Mutating a nanobody against a bacterial toxin

The target is a bacterial toxin, or possibly one domain of it: MNRFRLSPEAVQDITAIWTYIAQDNVSMARRVRLELLAVCRRLSQNPGIGHRREDLTDKPVRFFPVYSYLIIYNPDTEPLEIVRVLHGSQNIPRLLE

The starting binder is a nanobody, numbered sequentially rather than by an antibody scheme: QVQLVESGGGMVQPGGSLRLSCAASGFTFSENNMSWVRRAPGKGPEWVSTIKADGGRTSYADSVKGRFTISRDNAKNTLYLQMNSLKPEDTALYYCARVPKLSPGGLDYHWGQGTQVTVSS

In silico complex, binder last:
């Protein structure tokens, strides 16, 4: 049962995060992946808890931090669309274009 | 342009073996950690294994540990996955992937077209 959907890019993002962490710490990789998915579910139940970042994008998305990552989602979608999951050090504006 | 081309997939009985290969071009293979990722029918991508650039360290998902062996030949720009004791649960499209460094530019996350592995029970 899926109350949110991951965009194709978000699927790739989560897989990249998993792959990156698992090379050095398999347990941490699993934990981070599970937490990212759990927060996506939480956001689908309460889409307003994230923050807009007009300094980063003019797209209709909100941001919610999990560890060093940002879940970027469109709060006005059903099922809730998870647009990207990016590390805070990445060039967020460019990756959202 | 980065290219990753997987091969070696096929149909095999449970308990059988397959060896996957991945030919890499368009980047300095020997400076990059490499991974295998698989996607089973109806499921999202699952990390399988990673090997460091110098070939010295390897890591595996619990579901394949002891049965799969990742290796690389930096002189030939080729990544390998030896799969032994295959189970029906290993049926998936297998991709090789360059390990991302969480660097800018999401287009740096490259993986190939995949090679199909089917373990029939």
């Amino acid at each position: 049962m899926n109350r949110f959907r991951l965009s194709p890019e978000a699927v790739q993002d989560i897989t990249a995060i998993w792959t990156y962490i698992a090379q050095d710490n398999v347990s941490m990789a699993r934990r981070v992946r599970l937490e990212l998915l759990a927060v996506c579910r939480r956001l689908s139940q309460n889409p307003g808890i994230g923050h807009r970042r007009e300094d980063l994008t003019d797209k209709p998305v909100r941001f919610f931090p999990v560890y060093s990552y940002l879940i970027i989602y469109n709060p006005d979608t059903e099922p809730l669309e998870i647009v990207r999951v990016l590390h805070g050090s990445q060039n967020i504006p460019r990756l959202l274009e | 342009q980065v290219q990753l081309v997987e091969s070696g997939g096929g149909m095999v009985q449970p308990g059988g073996s397959l060896r996957l290969s991945c030919a890499a071009s368009g980047f300095t293979f020997s400076e990059n950690n490499m991974s295998w990722v698989r996607r089973a029918p109806g499921k999202g991508p699952e990390w399988v294994s990673t090997i460091k650039a110098d070939g010295g360290r390897t890591s595996y998902a619990d579901s394949v540990k002891g049965r799969f062996t990742i290796s690389r030949d930096n002189a030939k720009n080729t990544l390998y996955l030896q799969m032994n004791s295959l189970k029906p649960e290993d049926t998936a499209l297998y991709y090789c992937a360059r390990v991302p460094k969480l660097s800018p530019g999401g287009l740096d996350y490259h993986w190939g077209q995949g090679t199909q592995v089917t373990v029939s029970s």

Every structure and binding outcome described here is a computational prediction, not a measurement.

1. Binder N33, in CDR1, hydrogen-bonds to target Q23, while binder P100, in CDR3, grazes target A16 and Y20. Is N33->F + P100->E positive, negative or null for predicted affinity? Negative, most likely. The candidate cannot be placed reliably on the toxin, and the starting sequence remains the working design. Phenylalanine cannot form asparagine's side-chain hydrogen bonds, and glutamate brings charge near nonpolar surface, so either could be responsible.

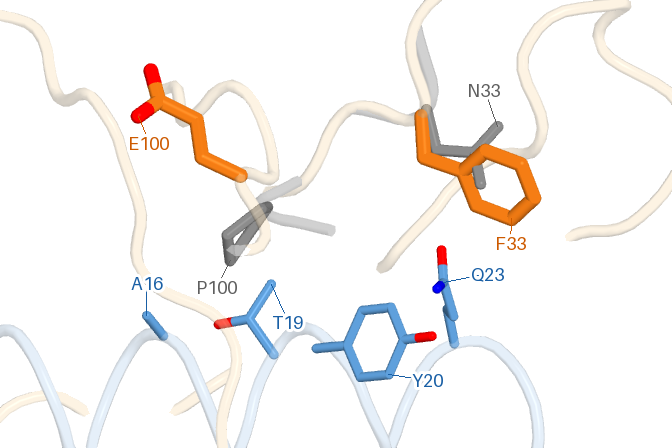
N33->F + P100->E overlaid on the earlier pose, with old side chains gray, new ones orange, and target A16, T19, Y20 and Q23 blue. These views use one predicted model apiece and draw its polar contacts as dashes; the text counts only contacts that most of the models share.

2. Binder Y109, in CDR3, rests against target A16 and hydrogen-bonds through its backbone to target Q12. After Y109->E, is the binder expected to attach better than before? No, it is expected to attach less well, and the mutation is dropped. No dependable binding geometry emerges. A carboxylate is probably a poor replacement for a ring that covers alanine's methyl group.

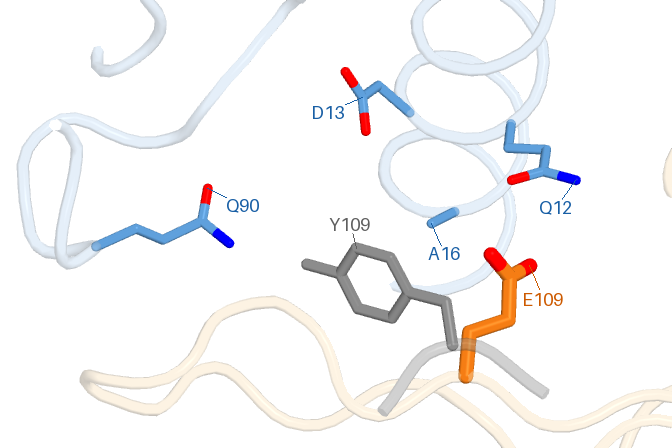
Y109->E with target Q12, D13, A16 and Q90.

3. Binder P104, in CDR3, has no consistent contact with the toxin. If P104->R is introduced, is binding predicted to drop? No, it is predicted to rise, and this candidate becomes the working design. R104 forms a backbone-to-backbone hydrogen bond with target N91. Elsewhere, binder P100 settles against target T19, and binder V99 loses touch with target Y20. Proline lacks an amide hydrogen and restricts the backbone, so removing it may matter more than adding a charge.

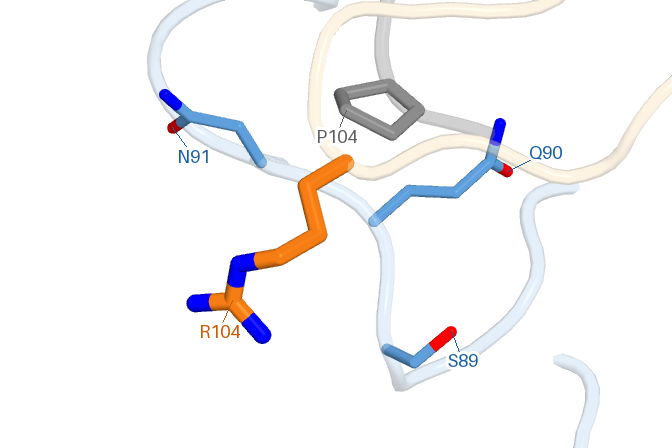
P104->R with target S89, Q90 and N91.

4. Binder N33 hydrogen-bonds to target Q23, and binder T50, in CDR2, lies against the same glutamine. Is N33->D + T50->R a gain, a loss or neutral for modelled binding? A large loss, so neither mutation is kept. The modelling finds no trustworthy arrangement of the complex. Aspartate gives up a hydrogen-bond donor and arginine may crowd the glutamine, but their effects cannot be separated.

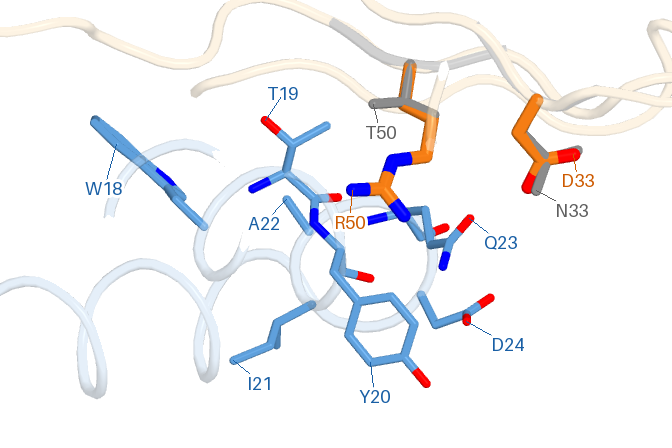
N33->D + T50->R overlaid on the earlier pose, with target W18 through D24.

5. Binder L102, in CDR3, nestles against target Y20, H87 and Q90. Suppose you need predicted binding at least as good as the working design's: does L102->M clear that bar? Yes, it roughly matches it, though without an improvement leucine stays. Methionine touches the same target residues, which suggests that either nonpolar side chain fills this space adequately.

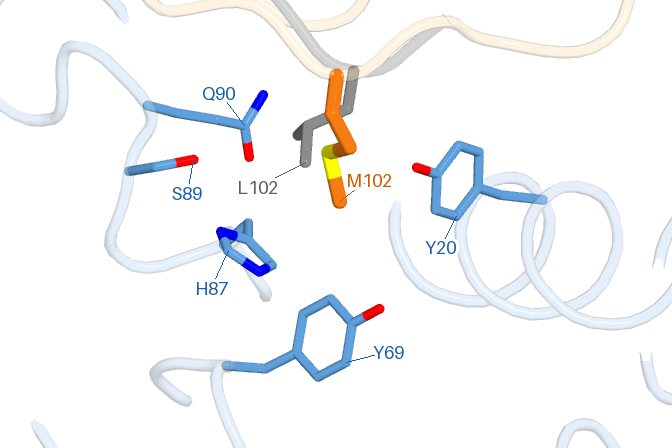
L102->M with target Y20, Y69, H87, S89 and Q90.

6. Binder V99, in CDR3, sits against T19 on a target helix. Is the V99->D candidate predicted to bind less or more avidly than the working design? Far less avidly, so valine is retained. The candidate's position on the toxin is uncertain. Valine can cover threonine's methyl group, whereas aspartate would probably have to shed water without finding a compensating charge.

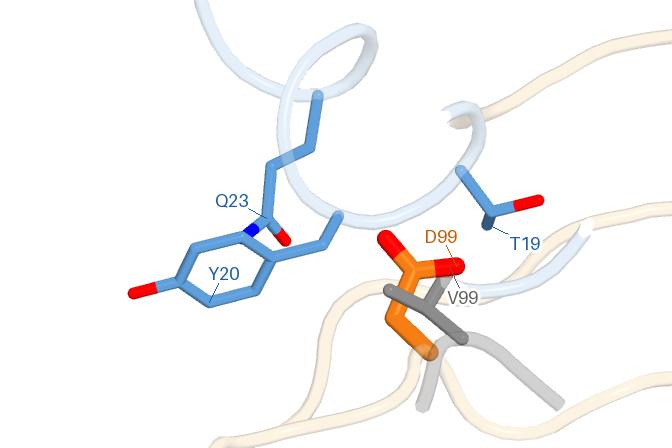
V99->D with target T19, Y20 and Q23.

7. Binder V99 contacts target T19, while binder Y109 now hydrogen-bonds to that threonine and leans on target T15 and A16. Would you rate V99->R + Y109->S positive, negative or null for computed affinity? Strongly negative, most likely, and the pair is discarded. There is no reliable complex to inspect. Arginine may be too long and charged for valine's place, and serine too small to cover the helix, but neither is tested alone.

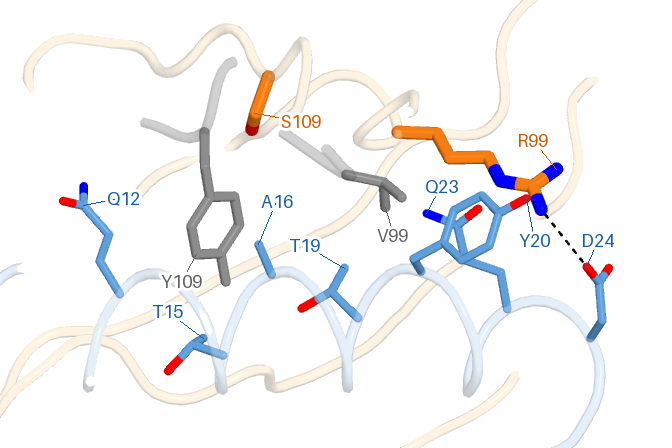
V99->R + Y109->S with target Q12, T15, A16, T19, Y20 and Q23.

8. Binder Y109 still lies across target T15 and A16, with its hydrogen bond to target T19. Does Y109->L make the modelled binder attach better? Yes, it is predicted to attach far better, and the mutation joins the working design. L109 keeps the contacts with target T15 and A16, and its backbone hydrogen-bonds to target Q12. Binder R104 also gains packing against target N91, and binder L107 against target Y20. The smaller leucine plausibly lets the loop seat more snugly, outweighing the lost bond to threonine.

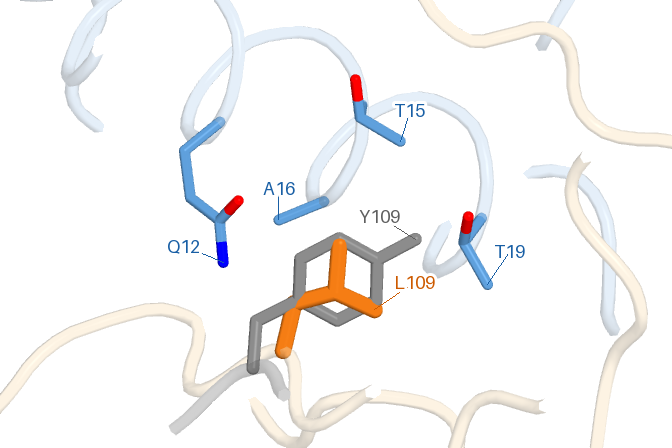
Y109->L with target Q12, T15, A16 and T19.

9. Binder G106, in CDR3, brushes target Q90 and L95, and binder L109 engages target Q12, T15 and A16. With G106->D + L109->I, is binding predicted to fall? No, it is predicted to stay about level, and the working design is unchanged. D106 only skims target Q90, while I109 contacts target Q12 and A16 without the backbone hydrogen bond. Binder R104 loses both its bond and its packing with target N91. Isoleucine preserves nonpolar bulk, but the contacts do not explain why these losses cost so little.

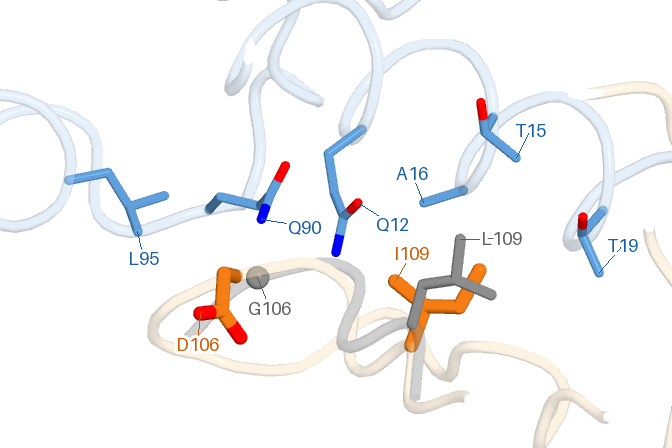
G106->D + L109->I with target Q12, T15, A16, T19, Q90 and L95.

10. Binder R104 lies against target N91, and their backbones share a hydrogen bond. Would you label R104->N a gain, a loss or neutral for predicted binding? Neutral, so arginine stays. N104 preserves the backbone bond but not the packing, and binder L109 picks up contact with target T19. This fits the idea that the position works mainly through its backbone and needs no positive charge.

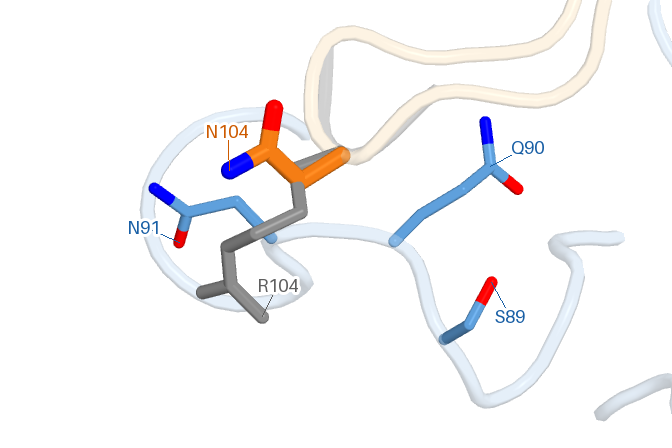
R104->N with target S89, Q90 and N91.

11. In CDR3, binder S103 just reaches target Q90, and binder L107 fits against target A16, I17 and Y20. Is S103->T + L107->M expected to bind at least as well as the working design? Yes, it is predicted to surpass it, and both mutations are carried forward. Each new residue keeps its predecessor's contacts. Meanwhile, the backbone of binder G106 gains a hydrogen bond to target Q90, and binder framework residue W111 meets target Q12. Flexible methionine may suit the nonpolar patch, or branched threonine may steady the loop, but the credit belongs to the pair.

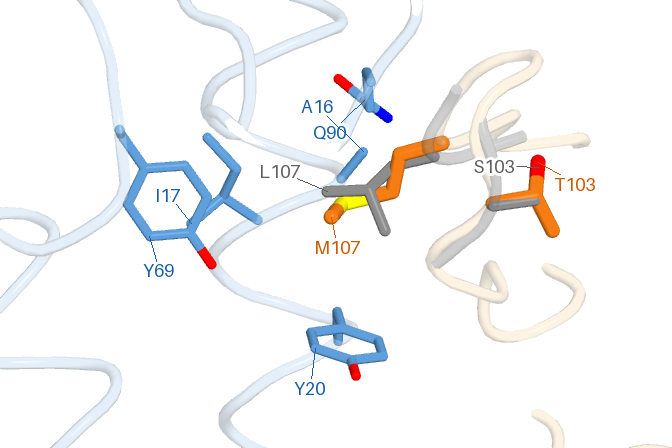
S103->T + L107->M with target A16, I17, Y20, Y69 and Q90.

12. Binder S35, in CDR1, has only glancing contact with target T19, while binder L109 covers target T15 and A16 and bonds through its backbone to target Q12. Does S35->R + L109->S bind less or more avidly in the prediction? Much less avidly, as modelled, and it is set aside. No convincing docked position is found. Arginine may not fit where a small serine sits, and replacing leucine removes nonpolar surface, so both could contribute.

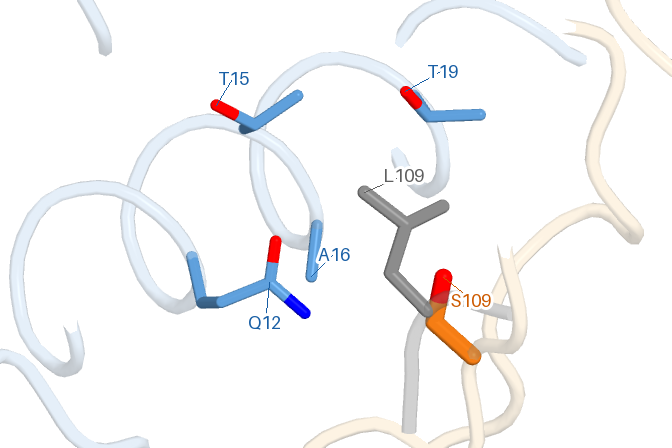
L109->S overlaid on the earlier pose, with target Q12, T15, A16 and T19.

13. Binder L109 meets target T15 and A16 and hydrogen-bonds to target Q12. Is L109->D alone positive, negative or null for expected affinity? Very negative, most likely, so leucine remains. D109 makes only faint contact with target Q12 and A16, the backbone bond disappears, and binder W111 parts from target Q12. As with glutamate earlier, this stretch of helix appears to disfavor an acid in place of a hydrophobic side chain.

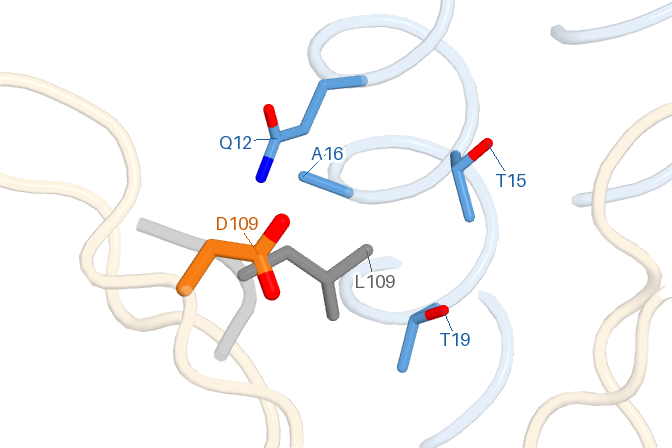
L109->D with target Q12, T15, A16 and T19.

14. Binder M107 covers target A16, I17 and Y20, near binder L109 on target Q12, T15 and A16. After M107->R + L109->V, is the binder predicted to attach better? No, it is predicted to attach far less well, and neither mutation is adopted. R107 finds no lasting contact, and V109 reaches only target A16. Binder K52 loses its bond to the backbone of target Q23, binder V99 leaves that same residue, and binder P100 leaves target Y20. Charge at a nonpolar patch is a plausible cause, although the shorter valine may share the blame.

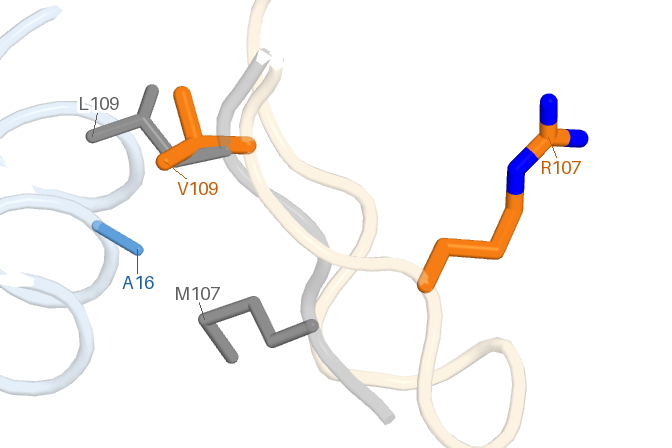
M107->R + L109->V with target A16, the earlier binder overlaid on the new pose.

15. The backbone of binder G106 hydrogen-bonds to target Q90. Assuming G106->L is introduced, is binding predicted to drop? Yes, a drop is predicted, and glycine is kept. L106 merely grazes target Q90, binder L102 loses contact with that glutamine, and binder R104 loses its backbone bond to target N91. Leucine may distort the loop. Glycine is not clearly essential, however, since aspartate is tolerated alongside L109->I in candidate 9, which also loses the bond to target N91.

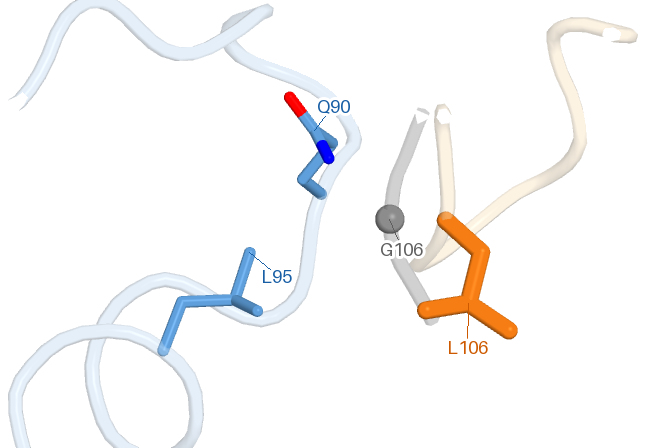
G106->L with target Q90 and L95.

16. Binder L102 still contacts target Y20, H87 and Q90, now in a loop carrying T103 and M107. In this setting, is L102->M a gain, a loss or neutral for computed binding? Neutral, and leucine stays. Methionine keeps the same partners, although binder G106 loses its backbone bond to target Q90. The two side chains again seem interchangeable, and that bond alone is probably not decisive.

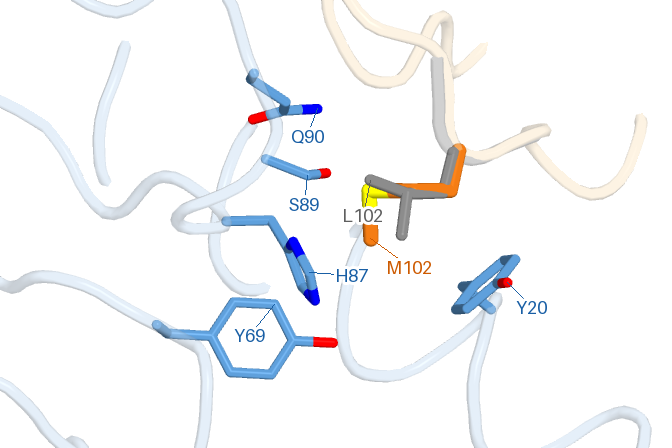
L102->M with target Y20, Y69, H87, S89 and Q90.

The best design overall is candidate 11, which carries S103->T + P104->R + L107->M + Y109->L relative to the start. Its interface is modelled with confidence, and it is predicted to bind far better than the starting nanobody.

Its sequence is: QVQLVESGGGMVQPGGSLRLSCAASGFTFSENNMSWVRRAPGKGPEWVSTIKADGGRTSYADSVKGRFTISRDNAKNTLYLQMNSLKPEDTALYYCARVPKLTRGGMDLHWGQGTQVTVSS

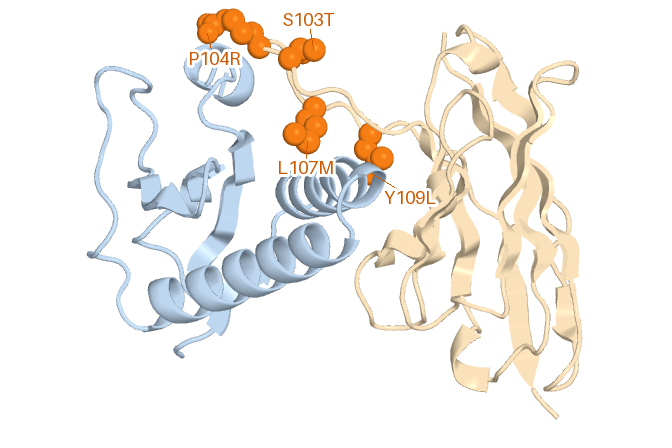
The whole final complex, with the target pale blue, the binder pale orange, and side chains that differ from the start as orange spheres.

Above all, the predictions favor nonpolar CDR3 side chains along the target's helical surface at T15, A16, I17, T19 and Y20. Leucine at binder position 109 gives the largest predicted gain, and isoleucine is tolerated there in a paired mutation. Binder V99, P100 and M107 cover the rest of that surface, with methionine favored only as tested, together with T103.

The same loop reaches target H87, Q90 and N91. Here the predictions accept leucine or methionine at binder position 102 and prefer glycine to leucine at 106. At 104 they favor a backbone available for hydrogen bonding, which arginine and asparagine both supply.

Around target Q23 and D24, the modelled interface is more polar. Binder N33 and T50 meet the glutamine, while binder K52 and R57 form salt bridges with the aspartate. Binder framework residues P45, E46, W47 and W111 add packing between target V11 and V26, though neither they nor the salt bridges are tested by mutation.

The main thing to avoid is new charge facing the helix. Acids at binder positions 99 and 109 weaken predicted binding on their own, and every pair that introduces a charge at 33, 35, 50, 99, 100 or 107 also fares worse. Serine and valine at 109 appear only in losing pairs, so shrinking that side chain below the size of leucine is suspect, though unproven as a cause.